Biochemist: The target is a barstar domain-containing protein from Chryseobacterium, with this sequence: MTPIKENQFIFSDDGNTKIFLREKYFEFVCLLITDFFKKEIIKNDFYTYFVNLLNDLEDDYGVFFIEHQLPIHWALCIIQNKHTVDTHSSNDESRLIEIWSEFKKQNGLKSFIIG

The starting binder is a nanobody: EVQLVESGGGLVQPGGSLRLSCAASGFTIQFYPMSWVRQAPGKGLEWIGTIFWDDYTKYNPSLKSLVTISRDNSKNTLYLQMNSLRAEDTATYYCAADLKLDSGRGGLPGLYWGQGTTVTVSS

Backbone model:
Amino acid sequence: MTPIKENQFIFSDDGNTKIFLREKYFEFVCLLITDFFKKEIIKNDFYTYFVNLLNDLEDDYGVFFIEHQLPIHWALCIIQNKHTVDTHSSNDESRLIEIWSEFKKQNGLKSFIIG
Amino acid sequence: EVQLVESGGGLVQPGGSLRLSCAASGFTIQFYPMSWVRQAPGKGLEWIGTIFWDDYTKYNPSLKSLVTISRDNSKNTLYLQMNSLRAEDTATYYCAADLKLDSGRGGLPGLYWGQGTTVTVSS
Repeated sequence: MTPIKENQFIFSDDGNTKIFLREKYFEFVCLLITDFFKKEIIKNDFYTYFVNLLNDLEDDYGVFFIEHQLPIHWALCIIQNKHTVDTHSSNDESRLIEIWSEFKKQNGLKSFIIG
Repeated sequence: EVQLVESGGGLVQPGGSLRLSCAASGFTIQFYPMSWVRQAPGKGLEWIGTIFWDDYTKYNPSLKSLVTISRDNSKNTLYLQMNSLRAEDTATYYCAADLKLDSGRGGLPGLYWGQGTTVTVSS
């Protein structure tokens, strides 16, 4: 059961209607926790913060605040229960690219923002 | 060491096209917001557009019909395609990377800029 109340967030970007696939974004962050980092998802304070960030979107500023961060950043913040995180592994970039490519293929996606 | 090196500028006639390149090193461009910015002689900076890690691209509305931002992740290179060039497009063109969002390197703040490449549109 996803904690994301609505799968899509409709917003305006410079007068054009766009859709942020916030449930799919959350799903990908969770996939990184379980498949990239090999960790259990713990519903800690940062997890709750991030769920609220997605559910409480109001405008394009919120969408791009999220999109300026990598999904792996959000995943690591949840794992560590911290707002500031530090990773040392650039060696895993090819694995990250593969996971993203497969996620896109399985979901028929090019981006988390469509329109 | 983070480096951004723009190339592809030069003299072009009105109505012509150019593709500018920005070769990045020291980081993987796929994982960060990447932007093109230009500065006409004696003017301020003008944002052209930004491509995000998932390929969503925002453009300056006044330039949207004239430009296309893309990247080749296998070459770690950002591109700016410009078409139907006019004299007012004469400028130095810079690429920029927003690396303050780098989760793996202690949160290095700030934008990184290349040296720029000059485009002159003249008949």

Where do they meet?

Structural biologist: Everything here, structures and outcomes alike, is computed rather than measured. Numbering runs sequentially along each chain, without an antibody scheme. The site is largely helical. In the binder's CDR1, Phe31 lies against target Leu70, Glu93, Leu96 and Ile97. CDR2 covers target Phe64, Glu67, His68 and Trp100 and reaches strand residues such as Asp13 and Phe112, while CDR3 meets target His68 and Gln69.

Biochemist: True or false: compared with the starting design, D54W changes binding very little.

Structural biologist: False; predicted binding deteriorates sharply. Although close to the target's like-charged Glu67, Asp54 in CDR2 rests against target Trp100 and hydrogen-bonds to Ser111 and the Phe112 backbone. The mutant cannot be placed reliably, perhaps because tryptophan is bulky and cannot accept those bonds.

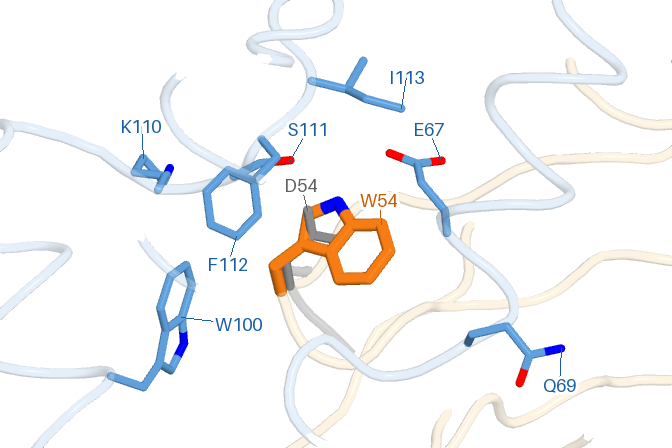
D54W, with the old side chain gray, the new one orange, and target residues including Glu67, Ser111 and Phe112 blue. Only one of the repeated predictions is pictured each time, with dashes for its possible hydrogen bonds; some don't hold up in repeat predictions, and the text doesn't count them.

Biochemist: How would you describe the impact of G104A on binding?

Structural biologist: Negligible, the prediction suggests. Gly104 in CDR3 grazes target Asp86, and alanine grazes target Ser89. A methyl group at this fringe seems to matter little, and the starting design remains the current lead.

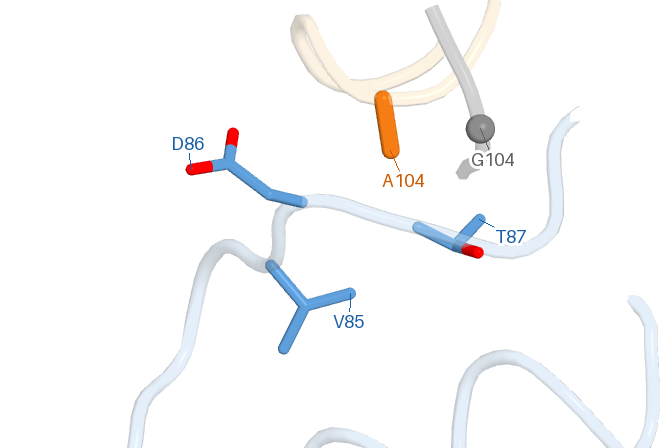
G104A beside target Val85, Asp86 and Thr87.

Biochemist: Following D98Y, how does the binder compare with the current lead?

Structural biologist: It is predicted to bind comparably. Asp98 in CDR3 only brushes target His68, and tyrosine finds no lasting partner. Binder Phe31 loses target Leu70 at no evident cost. Aspartate stays.

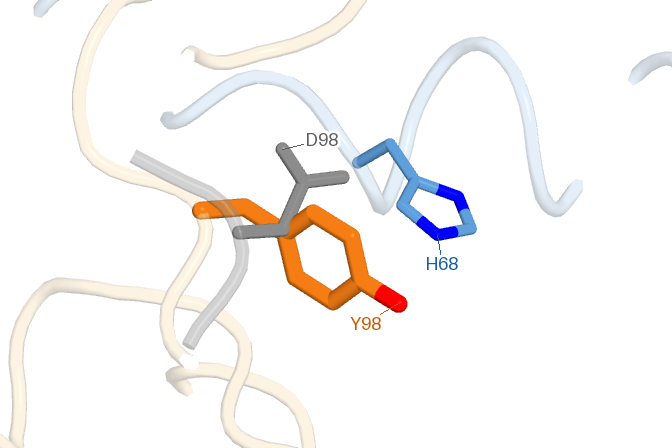
D98Y near target His68.

Biochemist: True or false: D54M makes little difference to binding.

Structural biologist: False; modelled binding weakens, and the mutant has no dependable docking position. Methionine is flexible but cannot reproduce aspartate's hydrogen bonds to target Ser111 and Phe112. Together with D54W, this suggests a need for a short, polar acceptor.

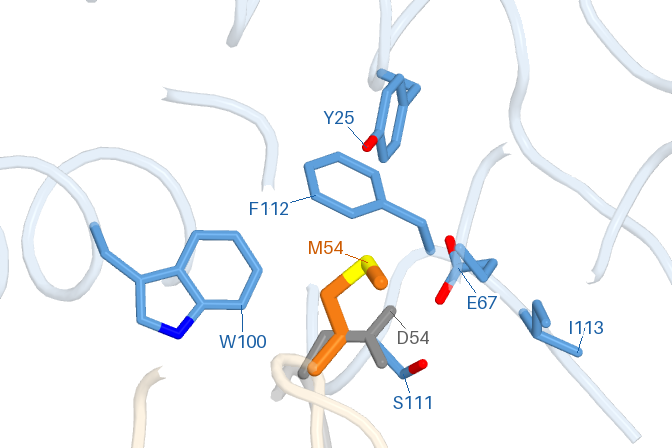
D54M with target Glu67, Trp100, Ser111 and Phe112.

Biochemist: What is the impact of Y56T?

Structural biologist: Negative, by the prediction. Tyr56 in CDR2 hydrogen-bonds to target Asp13 and lies against Lys18, Phe64 and Ile113. With threonine, the binding geometry is uncertain. It keeps a hydroxyl, but probably lacks both the reach and the broad ring surface.

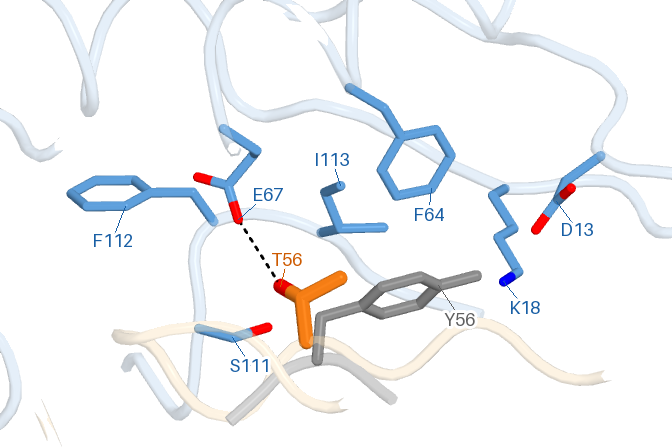
Y56T among target Asp13, Lys18, Phe64 and Ile113.

Biochemist: After F52L, how does the mutant compare?

Structural biologist: It is expected to bind better and becomes the current lead. At this CDR2 position, both side chains contact target Phe64, Glu67 and His68. The differences lie nearby: binder Tyr56 gains target Phe11 and Glu67 while leaving Lys18, binder Lys58 gains a salt bridge to target Asp60, and binder Asp54 loses target Trp100. The smaller leucine may let the loop settle more favorably.

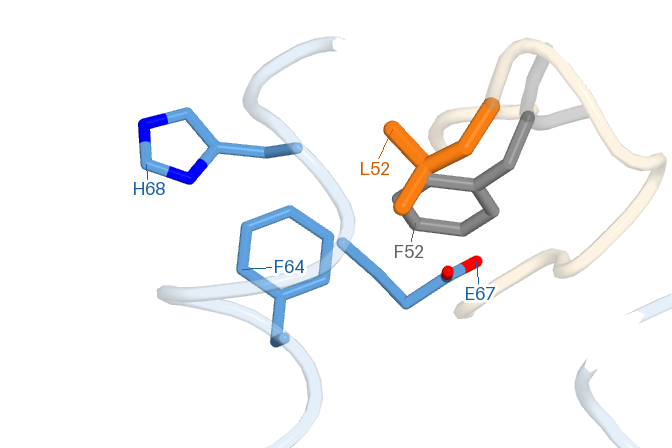
F52L against target Phe64, Glu67 and His68.

Biochemist: True or false: adding D102N leaves binding much the same.

Structural biologist: True, as predicted. Asp102 in CDR3 skims target Asp86, Thr87 and His88, and asparagine skims only Thr87. The charge appears unimportant here, and the mutation is not kept.

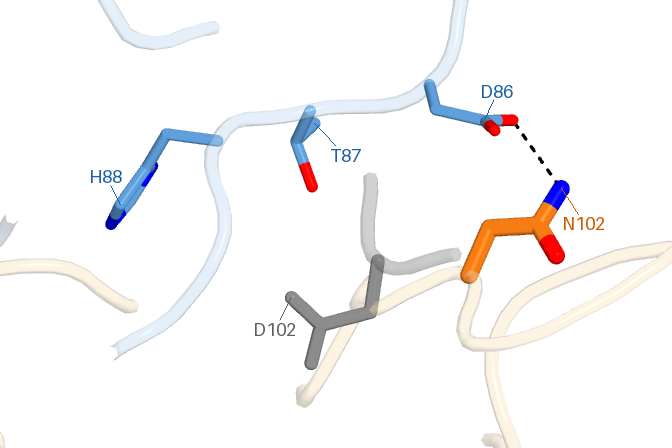
D102N beside target Asp86, Thr87 and His88.

Biochemist: How would you describe the effect of W53I?

Structural biologist: Strongly negative in the model. Trp53 in CDR2 spans target Leu70, Pro71, Trp100 and Phe112 and hydrogen-bonds to the Glu67 backbone. No trustworthy complex emerges with isoleucine, which is hydrophobic but presumably too small to replace the indole ring.

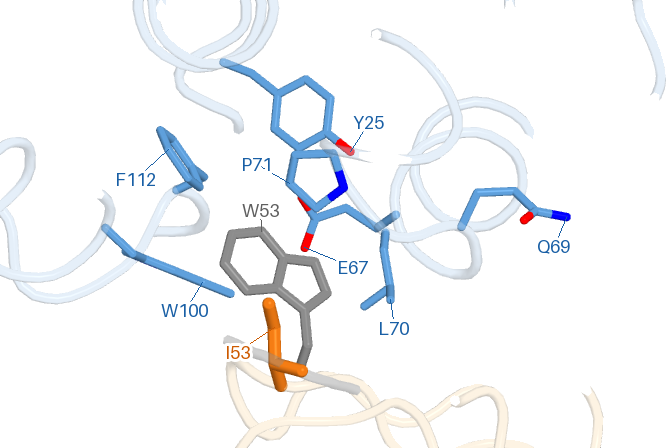
W53I with target Glu67, Leu70, Pro71, Trp100 and Phe112.

Biochemist: Following P33Y, how does binding compare with the current lead?

Structural biologist: It is predicted to be far worse. Pro33 in CDR1 sits against target His68, whereas the mutant has no well-defined placement. Tyrosine may crowd the interface, or the loop may need proline's rigidity.

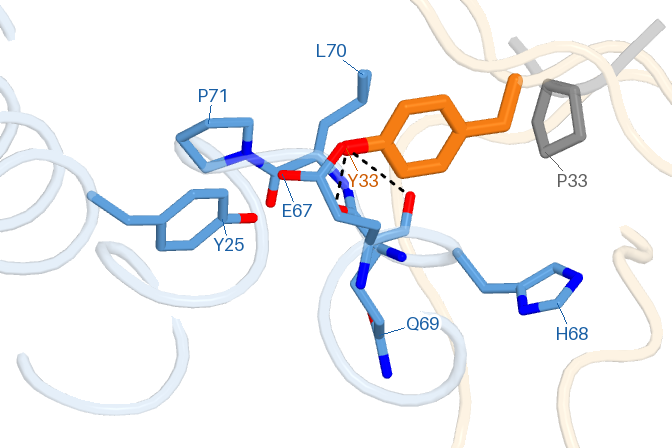
P33Y near target Glu67, His68 and Leu70.

Biochemist: True or false: F31L has little effect on binding.

Structural biologist: False; predicted binding improves, so F31L joins F52L in the current lead. Leucine keeps phenylalanine's contacts with target Glu93, Leu96 and Ile97 but gives up Leu70. Binder Tyr32 gains a hydrogen bond to target Glu93, and binder Asp54 and Leu101 pick up target Trp100 and Leu70, respectively. Binder Lys64 loses a hydrogen bond to the target's Asp14 backbone. A more compact hydrophobic residue may seat CDR1 better against the helix.

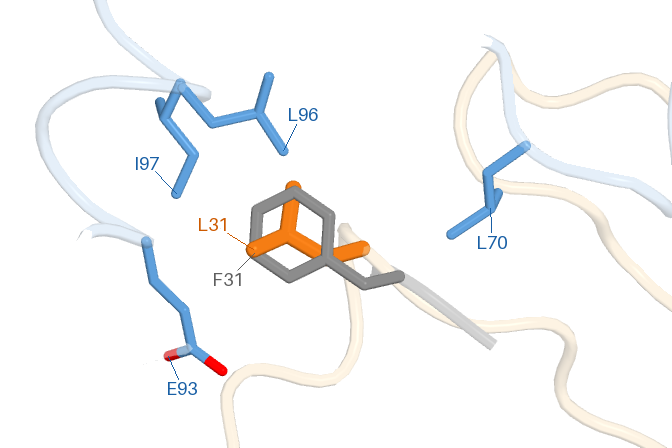
F31L against target Leu70, Glu93, Leu96 and Ile97.

Biochemist: What impact does L31D have?

Structural biologist: A severely negative one on computed binding, with no credible arrangement for the complex. Aspartate would remove leucine's nonpolar contact with target Leu96 and Ile97 and bring a negative charge toward Glu93, both plausible costs.

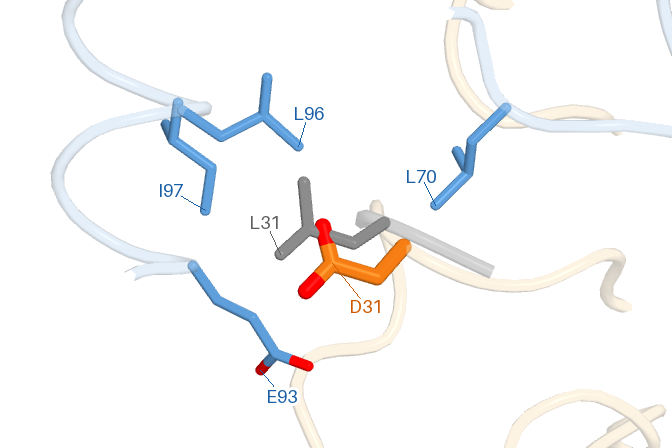
L31D with target Leu70, Glu93, Leu96 and Ile97.

Biochemist: With L101G, how does the binder compare?

Structural biologist: It binds better in the prediction, and the mutation is carried forward. In the preceding lead, Leu101 in CDR3 contacts target Leu70, His73 and Thr87, and its backbone hydrogen-bonds to that threonine. Glycine hardly reaches Thr87. However, binder Lys100 now lies against target His68 and hydrogen-bonds to its backbone, while binder Pro33 gains target Leu70. Removing the side chain may give these residues the room or flexibility to approach.

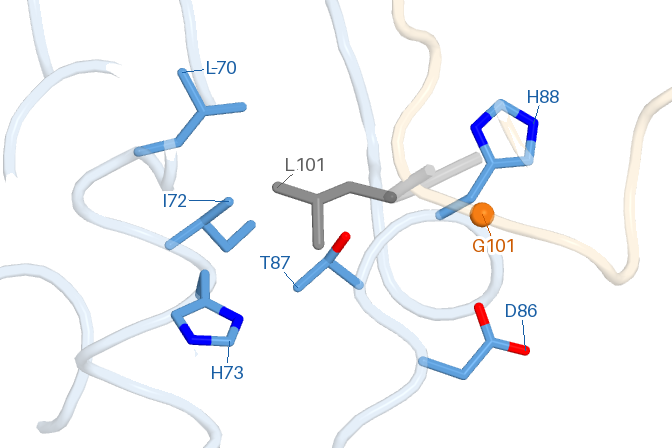
L101G near target Leu70, His73 and Thr87.

Biochemist: True or false: T50F changes binding very little.

Structural biologist: False; modelled binding falls steeply. Thr50 in CDR2 touches target Phe64, and phenylalanine adds His68. Binder Gln30, Tyr32 and Asp54 also gain contacts. But binder Leu52 loses target Phe64, binder Pro33 loses target Leu70, and the Asp54 backbone loses its hydrogen bond to target Ser111. The ring seems to displace neighbors that already fit.

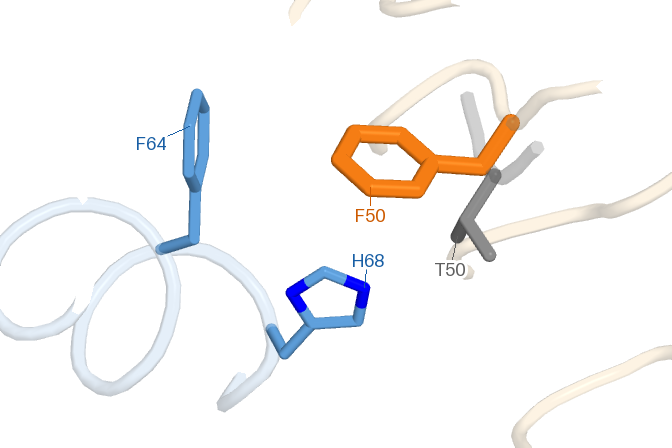
T50F beside target Phe64 and His68.

Biochemist: How would you rate the impact of W53V?

Structural biologist: Negative, according to the model. Tryptophan in the current lead contacts target Phe28, Leu70, Pro71, Trp100 and Phe112, while valine merely brushes Leu70 and Trp100. Binder Asp54 also loses target Trp100. New contacts from binder Tyr56 and Asp98 apparently cannot make up for the uncovered hydrophobic patch.

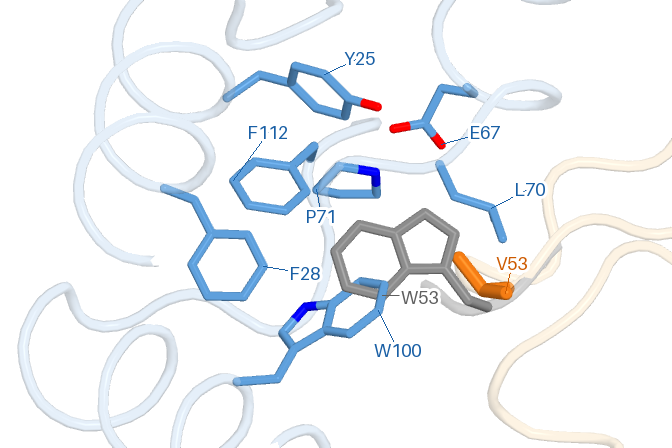
W53V among target Phe28, Leu70, Pro71, Trp100 and Phe112.

Biochemist: Following Y32Q, where does the binder stand against the current lead?

Structural biologist: It is expected to bind worse. Tyr32 in CDR1 hydrogen-bonds to target Glu93, but glutamine makes no persistent contact. Binder Lys100 also loses its hydrogen bonds to target His68, and binder Pro33 loses target Leu70, so the ring may help position its neighbors.

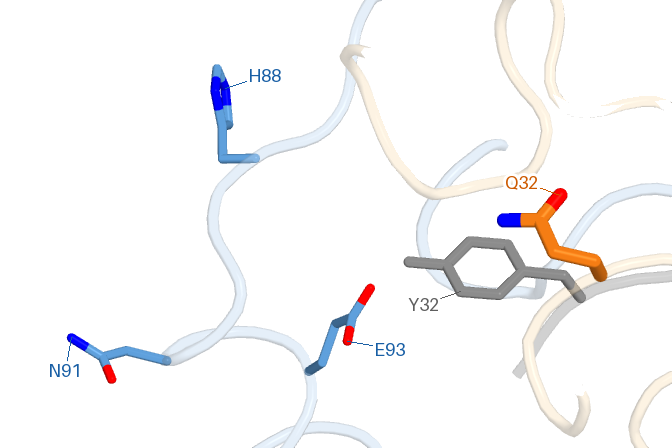
Y32Q near target His88, Asn91 and Glu93.

Biochemist: True or false: Y32R leaves binding largely unchanged.

Structural biologist: False; predicted binding declines. Arginine could in principle pair with target Glu93, yet it only grazes that residue and His88. The same binder Pro33 and Lys100 contacts disappear as with glutamine. Flexible polar side chains seem poor substitutes for a hydroxyl held on a rigid ring.

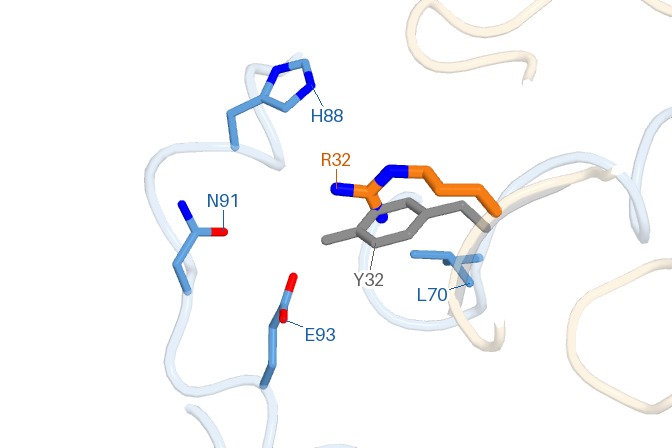
Y32R with target Leu70, His88, Asn91 and Glu93.

Biochemist: How would you describe the impact of W53E?

Structural biologist: Very negative, the prediction says. Tryptophan's broad contact shrinks to glancing touches on target Leu70, Pro71 and Trp100, and binder Lys100 loses contacts with target His68. Glutamate probably pays both for its smaller size and for bringing charge into a nonpolar patch.

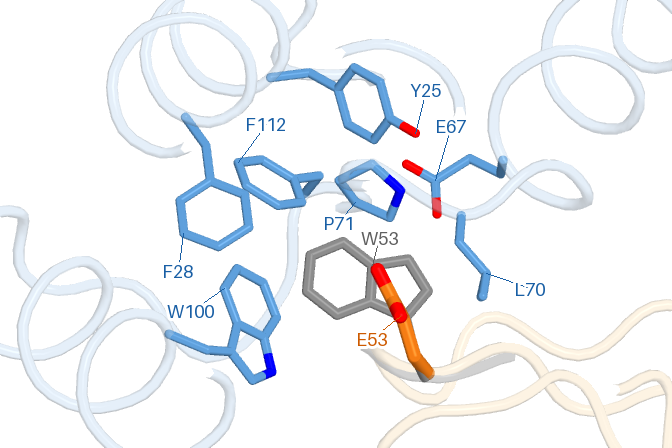
W53E among target Phe28, Leu70, Pro71, Trp100 and Phe112.

Biochemist: After L31K, how does the mutant compare?

Structural biologist: Its computed binding is far worse. Leucine rests on target Glu93, Leu96 and Ile97, while the lysine mutant cannot be positioned with confidence despite a charge complementary to Glu93. Since aspartate also fares badly, nonpolar contact is probably what counts here.

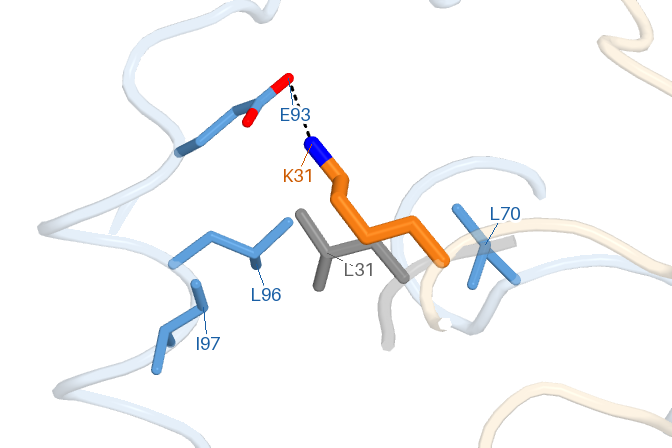
L31K beside target Leu70, Glu93, Leu96 and Ile97.

Biochemist: True or false: L99R makes little difference to binding.

Structural biologist: False; binding is predicted to weaken. Neither residue at this CDR3 position makes steady contact with the target, so direct contacts do not explain it. Neighboring binder Lys100 loses its packing and hydrogen bonds with target His68, which suggests a change in loop shape.

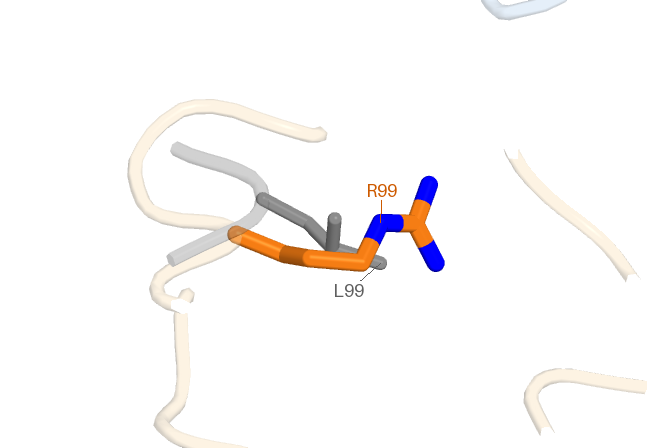
L99R, with no target residue close enough to be drawn.

Biochemist: Which design comes out best overall?

Structural biologist: The one carrying F31L, F52L and L101G, predicted to bind far better than the start and with a confidently modelled interface: EVQLVESGGGLVQPGGSLRLSCAASGFTIQLYPMSWVRQAPGKGLEWIGTILWDDYTKYNPSLKSLVTISRDNSKNTLYLQMNSLRAEDTATYYCAADLKGDSGRGGLPGLYWGQGTTVTVSS

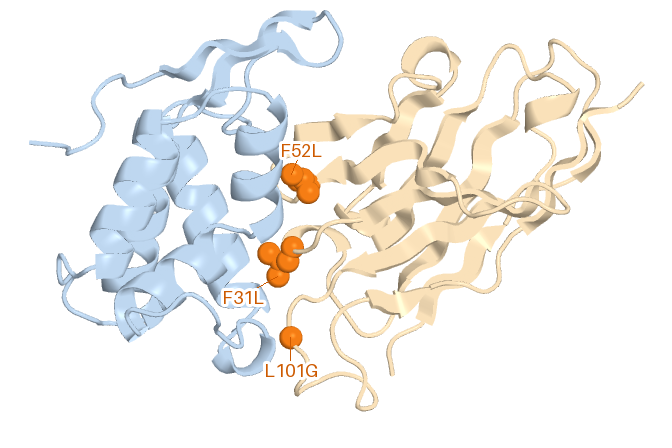
The whole final complex, with the target pale blue, the binder pale orange and the side chains that differ from the start as orange spheres.

Biochemist: So what does this target want from a binder?

Structural biologist: In CDR2, the predictions favor a large aromatic residue, Trp53, on the target patch around Leu70, Trp100 and Phe112. They favor a short acceptor, Asp54, for target Ser111 and the Phe112 backbone, and Tyr56 to cover target Phe64 while reaching Asp13. Binder Lys58 forms modelled salt bridges with target Asp13 and Asp60, though no mutant tests them. In CDR1, they prefer a compact hydrophobic Leu31 against target Leu96 and Ile97, Tyr32 bonded to target Glu93, and proline at 33.

Modest side chains are favored at binder positions 50 and 52, as are leucine at 99 and glycine at 101, which appear to help binder Lys100 engage target His68. On the binder, the predictions argue against charge at 31, smaller or acidic residues at 53, large rings at 33 or 50, bulky nonpolar residues at 54, and trading the tyrosines at 32 and 56 for polar side chains without a ring.